Substitutions in an antibody Fv against a bacterial SnoaL-like protein

The target is a bacterial SnoaL-like protein: MLTEHKAKEFAEHWIQAWNNHDIESIVSHYAGDVEYFSPFLTRLANNPHGTLRGKWALKEYLAKGLAAYPDLNFVLKNVLFGVRSIVIQYQSVNNLNASEVFEFDENGLVSRVQCHYDKW

The starting Fv, with its heavy chain (HC) and light chain (LC) each numbered sequentially: VH: EVQLVESGGGVVQPGGSLRLSCAASGFTGIAHYLSWIRQAPGKGLEWVSGIVVIGDLTYYRDSVKGRFTISRDNSRKTLYLQMNSLRAEDTAVYYCARIDRNNENFTIEFYWGQGTTVTVSS VL: DIVMTQTPLSLPVTPGEPASISCRSNQDLPEIAGDNFVEWYLQKPGQSPRLLIYKASNRASGVPDRFSGSGAGTDFTLRISRVEAEDVGVYYCMQRSVTPSTFGQGTKVDIK

Predicted complex (target, then binder):
Amino acid sequence: MLTEHKAKEFAEHWIQAWNNHDIESIVSHYAGDVEYFSPFLTRLANNPHGTLRGKWALKEYLAKGLAAYPDLNFVLKNVLFGVRSIVIQYQSVNNLNASEVFEFDENGLVSRVQCHYDKW
Amino acid sequence: EVQLVESGGGVVQPGGSLRLSCAASGFTGIAHYLSWIRQAPGKGLEWVSGIVVIGDLTYYRDSVKGRFTISRDNSRKTLYLQMNSLRAEDTAVYYCARIDRNNENFTIEFYWGQGTTVTVSS
Amino acid sequence: DIVMTQTPLSLPVTPGEPASISCRSNQDLPEIAGDNFVEWYLQKPGQSPRLLIYKASNRASGVPDRFSGSGAGTDFTLRISRVEAEDVGVYYCMQRSVTPSTFGQGTKVDIK
Repeated sequence: MLTEHKAKEFAEHWIQAWNNHDIESIVSHYAGDVEYFSPFLTRLANNPHGTLRGKWALKEYLAKGLAAYPDLNFVLKNVLFGVRSIVIQYQSVNNLNASEVFEFDENGLVSRVQCHYDKW
Repeated sequence: EVQLVESGGGVVQPGGSLRLSCAASGFTGIAHYLSWIRQAPGKGLEWVSGIVVIGDLTYYRDSVKGRFTISRDNSRKTLYLQMNSLRAEDTAVYYCARIDRNNENFTIEFYWGQGTTVTVSS
Repeated sequence: DIVMTQTPLSLPVTPGEPASISCRSNQDLPEIAGDNFVEWYLQKPGQSPRLLIYKASNRASGVPDRFSGSGAGTDFTLRISRVEAEDVGVYYCMQRSVTPSTFGQGTKVDIK
């Protein structure tokens, strides 16, 4: 069972990995067959559904994000926990308020992510 | 003082090869994006190739794909462009460019070198 | 490829007066995290280009506040509120939202 302590620990490590700009540490949180959903993906050519599948494709996308925002520094705001899932609420680039819903597999790796932003 | 210094330009015949270098000095961090931009005589700027450093992702404009290879040597803090099968239309001044995060205040900084000249003629 | 079209291509200016340069893409540029990745550069005679504006509207460090950028979608503008003699050179817009990154043709700014 996911506990509040484990959820906060995961969120802190995830934020730290991003703020260190450490792509290997970031992607180590995700399962190999992860499904990733973001409204920002719908703005890319040939991706109207805003989806990516697979850790390698996700790594490429996130690395491009770090290159686009060398000044990236996320600020953790809140962590909500559910059944095999958490919500990480944070201030993203451009002062965006972001919420990401993370679903875990049986190995404790993220198998599905739904990203939400207050502006776009 | 931070500097990007290109070298390796010269005069070659069509079909020849050159290797351009861009040596970085005075930078305190690792670049986030490195690129080559060229400018033919009397013409505008043209992006040639780039590397997303964090993911080792390389990109090329179509007209150079398969002929040019961008690479870097972290220990020497040097960006390279290996140019093979050179054509007359590759004649240009080649600039290296760099995008960094300032490690003290986390702002974005952009840098360009002075350029090195490549002339492809028979 | 995204084609960036600048107008005018030649811009004679009088010092002290405002000036503006337009840059239009042939299709909507995708936003990345809500930003338009359009940059403006100035290349003074005999020099390498130097960045003025990034992400359509952000002034680069050390660039005077008389320079400003705006725009979204397909239409982007660089404005100089009061032109100075040192502003002479060729101005380029560039998009880096879509690979390959592409530049406009350039606008030559010169004193009347």

All the structures and binding outcomes here come from prediction, and none has been measured.

Round 1. HC Leu57 to Pro is paired with LC Lys55 to Asn. In CDR-H2, Leu57 rests against the target's helical residues Glu60 and Lys64, while Lys55 in CDR-L2 lies against target Tyr69. Computed binding goes down sharply, and the model finds no dependable placement for the Fv. Proline may distort the loop, and Asn may be too short to reach Tyr69, but the two effects cannot be separated.

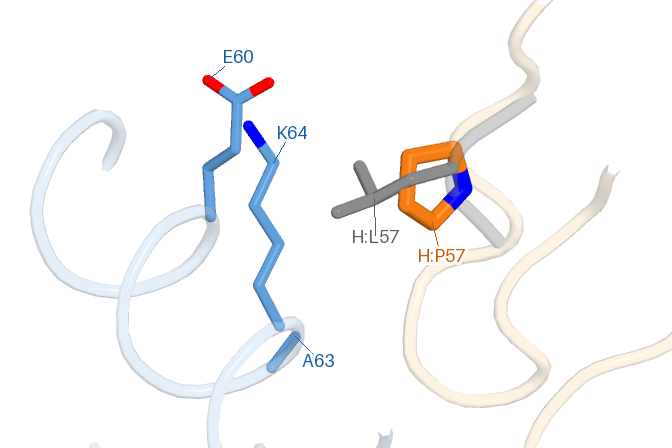
HC Leu57 to Pro, overlaid on the earlier pose near target Glu60, Ala63 and Lys64, with the old side chain gray, the new one orange and target residues blue. Each close-up shows one of several predicted models, with close polar atoms joined by dashes; the text goes by what most predictions agree on, which may be fewer bonds.

Round 2. HC His32 to Trp changes a CDR-H1 residue that hydrogen bonds to target His21 and sits against Ala67 and Pro70. The substitution is predicted to be very damaging. No reliable complex emerges, probably because the larger indole cannot fit this space while preserving the hydrogen bond.

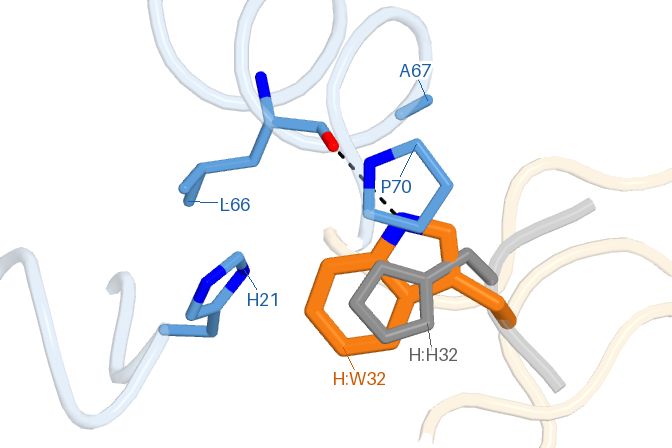
HC His32 to Trp, with target His21, Leu66, Ala67 and Pro70.

Round 3. HC Tyr59 to Glu replaces a CDR-H2 side chain that both leans on and hydrogen bonds to target Lys64. It is predicted to be tolerated, with no real gain, so the starting design remains the running best. Glu59 only grazes Lys64, and HC Val52 picks up that lysine while losing target Ala67. The tyrosine's contact seems dispensable, and an opposite charge nearby does not guarantee a salt bridge.

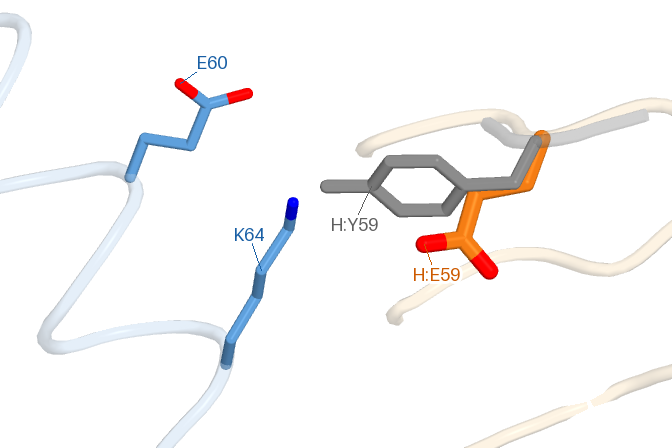
HC Tyr59 to Glu, with target Glu60 and Lys64.

Round 4. This round combines HC Arg101 to Lys with LC Ala33 to Val. Arg101, in CDR-H3, hydrogen bonds to target His21 and contacts His21, Pro70 and Asp71. Ala33, in CDR-L1, nestles against target Phe40 and Tyr69 and makes a backbone hydrogen bond with Asn94. The pair is computed to be strongly unfavorable, leaving the docking uncertain. Lys keeps the charge but lacks the broad hydrogen-bonding group of Arg, and Val may crowd a site sized for a methyl. Either could be responsible.

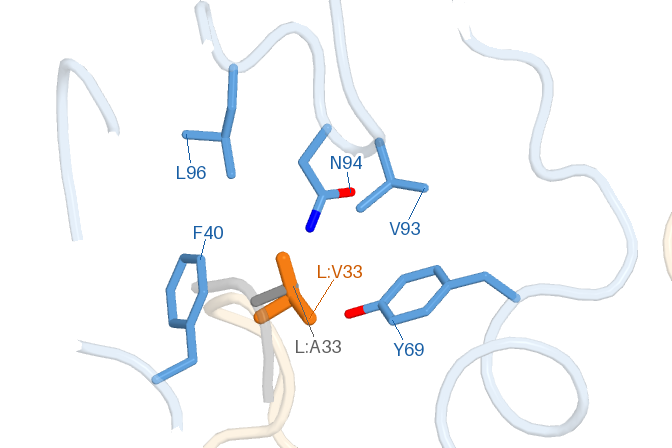
LC Ala33 to Val, with target Phe40, Tyr69, Val93, Asn94 and Leu96.

Round 5. HC Phe106 to Arg comes with LC Lys55 to Arg. Phe106, in CDR-H3, only brushes target Asp71, and Lys55 lies against Tyr69. Computed binding goes up, and both substitutions enter the running best. Arg106 contacts target Asn19 and Asn73, hydrogen bonding to the latter, while Arg55 keeps Tyr69 and adds a salt bridge to Asp71. HC His32 also settles against target His21, and new hydrogen bonds join HC Arg101 to the backbone of target Leu72 and the LC Gly34 backbone to target Asn94. Long hydrogen-bond donors appear to suit this polar patch, though the round cannot divide the credit.

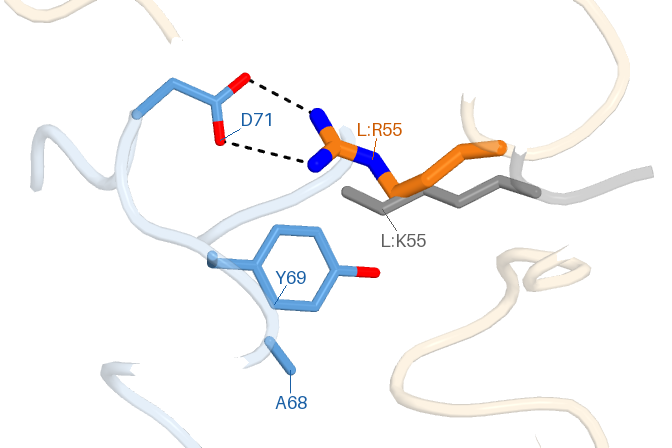
LC Lys55 to Arg, with target Ala68, Tyr69 and Asp71.

Round 6. LC Phe37 to Glu alters the CDR-L1 ring that covers target Ala68 and Tyr69. The predicted damage is severe, and the Fv has no convincing bound position. A likely reason is that a carboxylate is costly to bury against a methyl group and an aromatic ring.

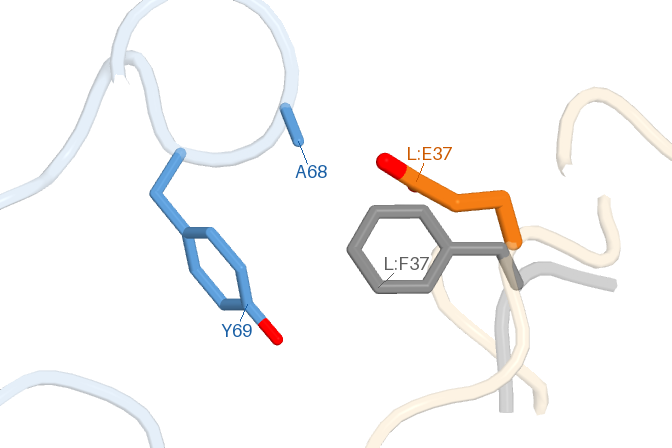
LC Phe37 to Glu, with target Ala68 and Tyr69.

Round 7. The substitutions are HC Arg106 to Gly and LC Arg55 to Lys. Arg106 engages target Asn19 and Asn73, and Arg55 engages Tyr69 and Asp71. Together they send computed binding down. Gly106 hardly reaches target Pro70 and Asp71, and Lys55 keeps Tyr69 without the salt bridge. HC Arg101 loses a hydrogen bond to the backbone of target Asn19, and CDR-L1 loosens around Asn94. CDR-H2 gains contacts with target Ala63 and Lys64, apparently too little to offset the lost polar interactions.

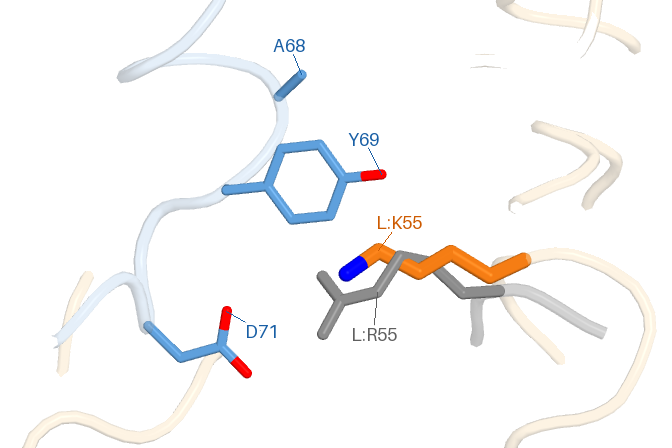
LC Arg55 to Lys, with target Ala68, Tyr69 and Asp71.

Round 8. HC Val52 to Arg is tried alongside HC Arg106 to Ile. Val52 in CDR-H2 touches target Ala67, while Arg106 reaches Asn19 and Asn73. This combination is predicted to be highly damaging, and no trustworthy pose results. Arg may be too large and polar for the spot facing Ala67, and Ile cannot hydrogen bond to Asn73 through its side chain. Neither is tested alone.

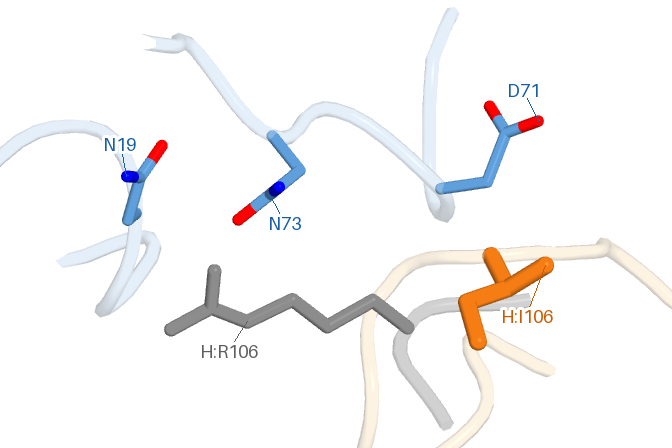
HC Arg106 to Ile, with target Asn19, Asp71 and Asn73.

Round 9. HC Ile108 to Thr affects a CDR-H3 side chain lying across the target's loop residues Pro70 and Asp71. It is computed to be unfavorable. Thr108 keeps Pro70 and hydrogen bonds to the backbone of Asp71, but HC Arg106 loses target Asn19 and LC Gly34 loses its bond to target Asn94. The new hydrogen bond seems a poor trade for the nonpolar bulk of Ile.

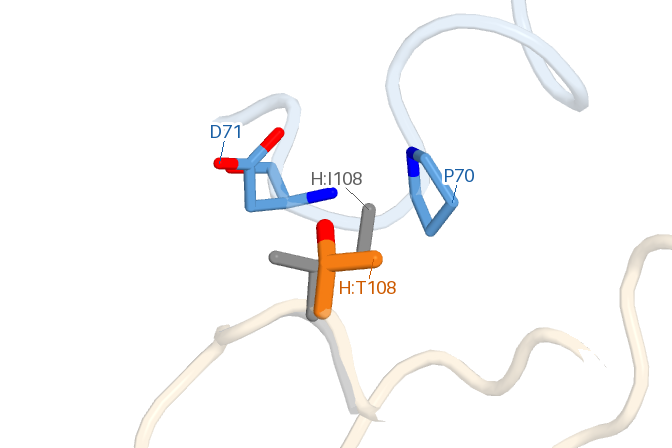
HC Ile108 to Thr, with target Pro70 and Asp71.

Round 10. HC Ile108 to Glu tests the same contact with target Pro70 and Asp71. Computed binding goes down steeply, with no settled arrangement of the complex. Like Thr, Glu gives up hydrophobic surface, and it would also put a negative charge beside Asp71, which may explain the greater loss.

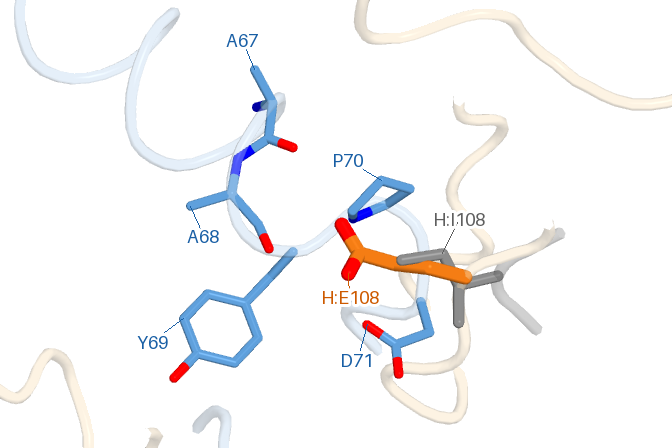
HC Ile108 to Glu, overlaid on the earlier pose beside target Ala67 through Asp71.

Round 11. HC Arg106 to Lys accompanies LC Phe37 to Leu. The arginine contacts target Asn19 and Asn73, and the phenylalanine covers Ala68 and Tyr69. The pair is predicted to be tolerated, about level with the running best, and is not carried forward. Lys106 retains only a contact with Asn73, without the hydrogen bond, and Leu37 retains only Ala68. LC Ile32 and LC Arg55 gain interactions with target Ala68, while CDR-L1 loses some with Asn94. Set beside round 6, this suggests that LC 37 needs hydrophobic character more than a ring.

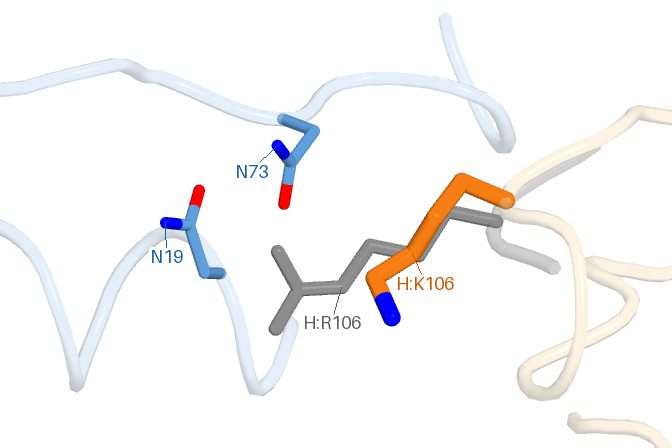
HC Arg106 to Lys, with target Asn19 and Asn73.

Round 12. HC Thr107 to Gly removes a CDR-H3 side chain that only skims target Asp71. The substitution is predicted to be advantageous and joins the running best. Gly107 is just as peripheral. HC His32 gains target Leu66, while HC Arg106 loses target Asn19 and LC Gly34 loses its bond to target Asn94. These contacts do not readily explain the gain, though glycine may let the loop adopt a more comfortable shape.

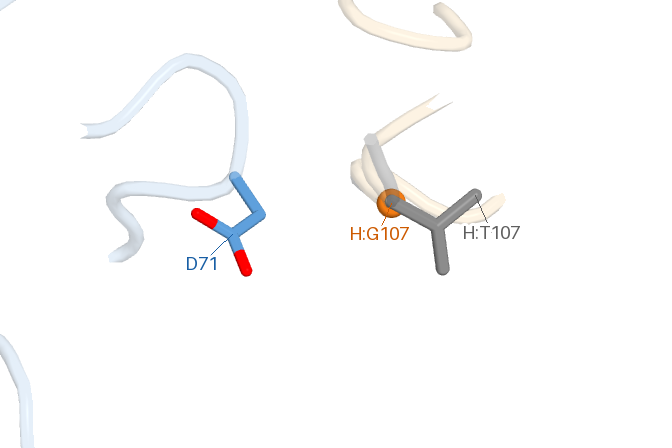
HC Thr107 to Gly, with target Asp71.

Round 13. LC Arg55 to Lys is now made alone, at the residue that lies on target Tyr69 and pairs with Asp71. It is computed to be strongly unfavorable. Lys55 still touches Tyr69, but the salt bridge disappears. So do the hydrogen bonds from HC Arg101 to target Leu72 and from LC Glu31 to target Arg43, and the packing of LC Asp35 on target Asn94. Positive charge alone seems insufficient, and the reach and shape of Arg probably help seat the whole interface. Why the drop is larger than in round 7, which includes the same reversion, is unclear.

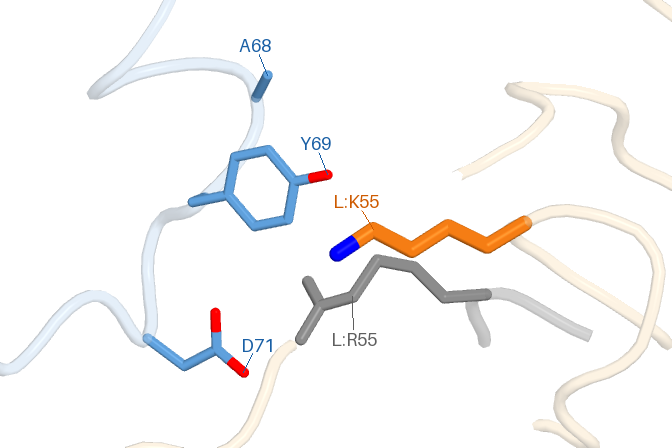
LC Arg55 to Lys, with target Ala68, Tyr69 and Asp71.

Round 14. HC Asp100 to Tyr and HC Gly107 to Leu change CDR-H3 residues that have only glancing contact with target Pro70 and Asp71, respectively. Computed binding goes down by a wide margin. Neither larger side chain gains a real contact, and HC Arg101 loses its hydrogen bonds to the backbone of target Pro70 and Leu72. The added bulk may reshape the loop and displace that arginine.

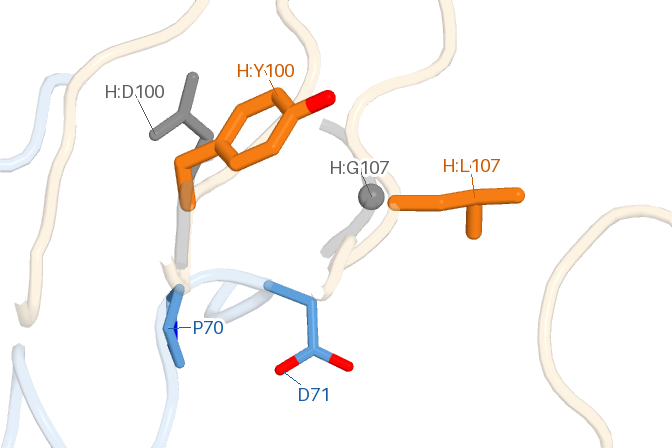
HC Asp100 to Tyr and HC Gly107 to Leu, with target Pro70 and Asp71.

Round 15. HC Ile99 to His changes a residue at the base of CDR-H3 that scarcely meets target Pro70. The substitution is predicted to be severely damaging, and the model cannot place the Fv reliably. So faint a contact does not account for this, and Ile99 may instead support the loop from within.

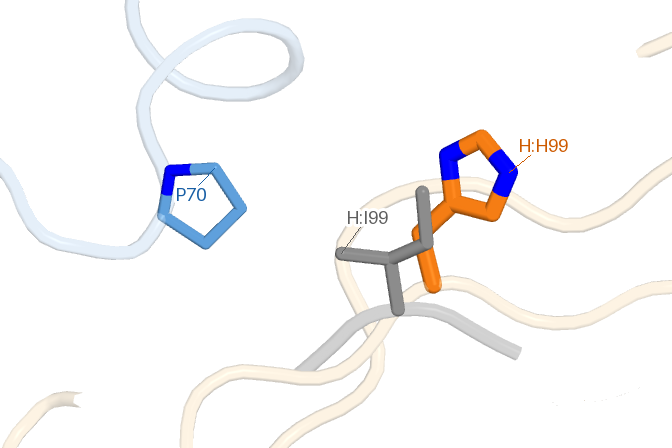
HC Ile99 to His, with target Pro70.

Round 16. HC Arg101 to Asn is combined with LC Phe37 to Pro. By now Arg101 hydrogen bonds to target His21 and the backbone of Asn19, Pro70 and Leu72, while Phe37 still covers Ala68 and Tyr69. The result is computed to be very unfavorable, with no well-defined binding mode. Asn is probably too short to span that network, and Pro could both uncover Tyr69 and bend CDR-L1. Their separate shares are unknown.

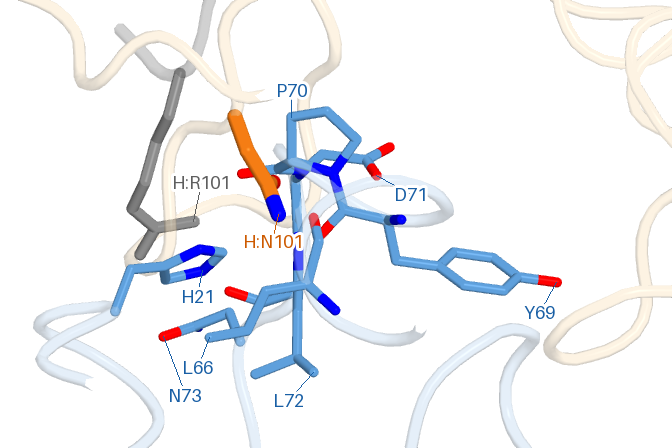
HC Arg101 to Asn, overlaid on the earlier pose among target His21, Leu66 and Tyr69 through Asn73.

Round 17. HC Ala31 to Val is paired with HC Ile54 to Gly. Ala31 in CDR-H1 has no persistent target contact, whereas Ile54 in CDR-H2 rests on the target's helical residues Ile23, Ala63 and Leu66. Computed binding goes up, and the pair becomes part of the running best. Val31 still has no lasting contact, and Gly54 only skirts target Ile23, Lys59 and Ala63. The contacts offer no explanation for the gain. Relief of crowding or a change in loop shape is possible, but neither substitution can be credited alone.

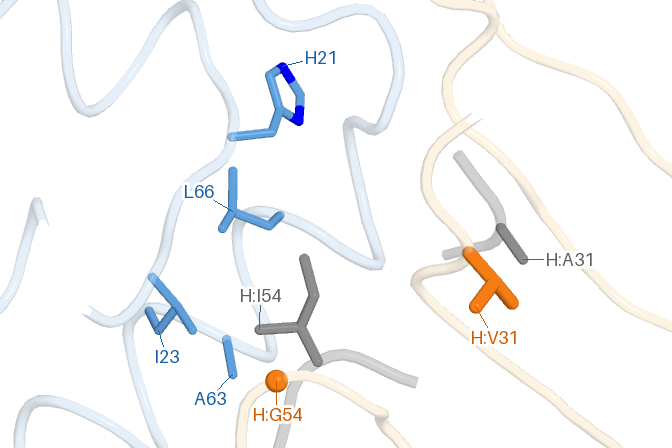
HC Ile54 to Gly and HC Ala31 to Val, with target His21, Ile23, Ala63 and Leu66.

The round 17 design is the best overall, with predicted binding far above that of the start and a well-defined modelled interface. It carries HC Ala31 to Val, Ile54 to Gly, Phe106 to Arg and Thr107 to Gly, plus LC Lys55 to Arg.

Its sequence is: VH: EVQLVESGGGVVQPGGSLRLSCAASGFTGIVHYLSWIRQAPGKGLEWVSGIVVGGDLTYYRDSVKGRFTISRDNSRKTLYLQMNSLRAEDTAVYYCARIDRNNENRGIEFYWGQGTTVTVSS VL: DIVMTQTPLSLPVTPGEPASISCRSNQDLPEIAGDNFVEWYLQKPGQSPRLLIYRASNRASGVPDRFSGSGAGTDFTLRISRVEAEDVGVYYCMQRSVTPSTFGQGTKVDIK

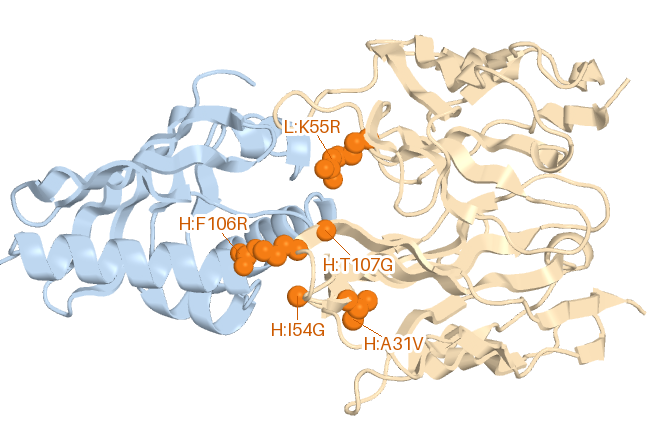
The whole final complex, with the target pale blue, the binder pale orange and the side chains that differ from the start as orange spheres.

The predictions favor a binder that grips the target from Ala67 to Asn73, with support at His21 and Asn94. The clearest polar preference is Arg at LC 55, lying on target Tyr69 and pairing with Asp71. They also favor His at HC 32 and Arg at HC 101, both hydrogen bonding to target His21, although Arg101 is only ever replaced alongside another substitution. HC 106 appears to accept either Arg or Lys near target Asn73.

Nonpolar side chains are favored at HC 108, where Ile covers target Pro70, and at LC 37, where Phe or possibly Leu covers target Ala68. The best design also keeps compact residues at LC 33 and HC 52, and Leu at HC 57, though the evidence for these comes from paired substitutions. Within CDR-H3, the predictions prefer Ile at 99 and Gly at 107, probably for the shape of the loop, while HC 54 can do without a side chain, at least alongside Val31. They argue against acidic residues at HC 108 or LC 37, Lys at LC 55, and extra bulk at HC 32 or around HC Arg101.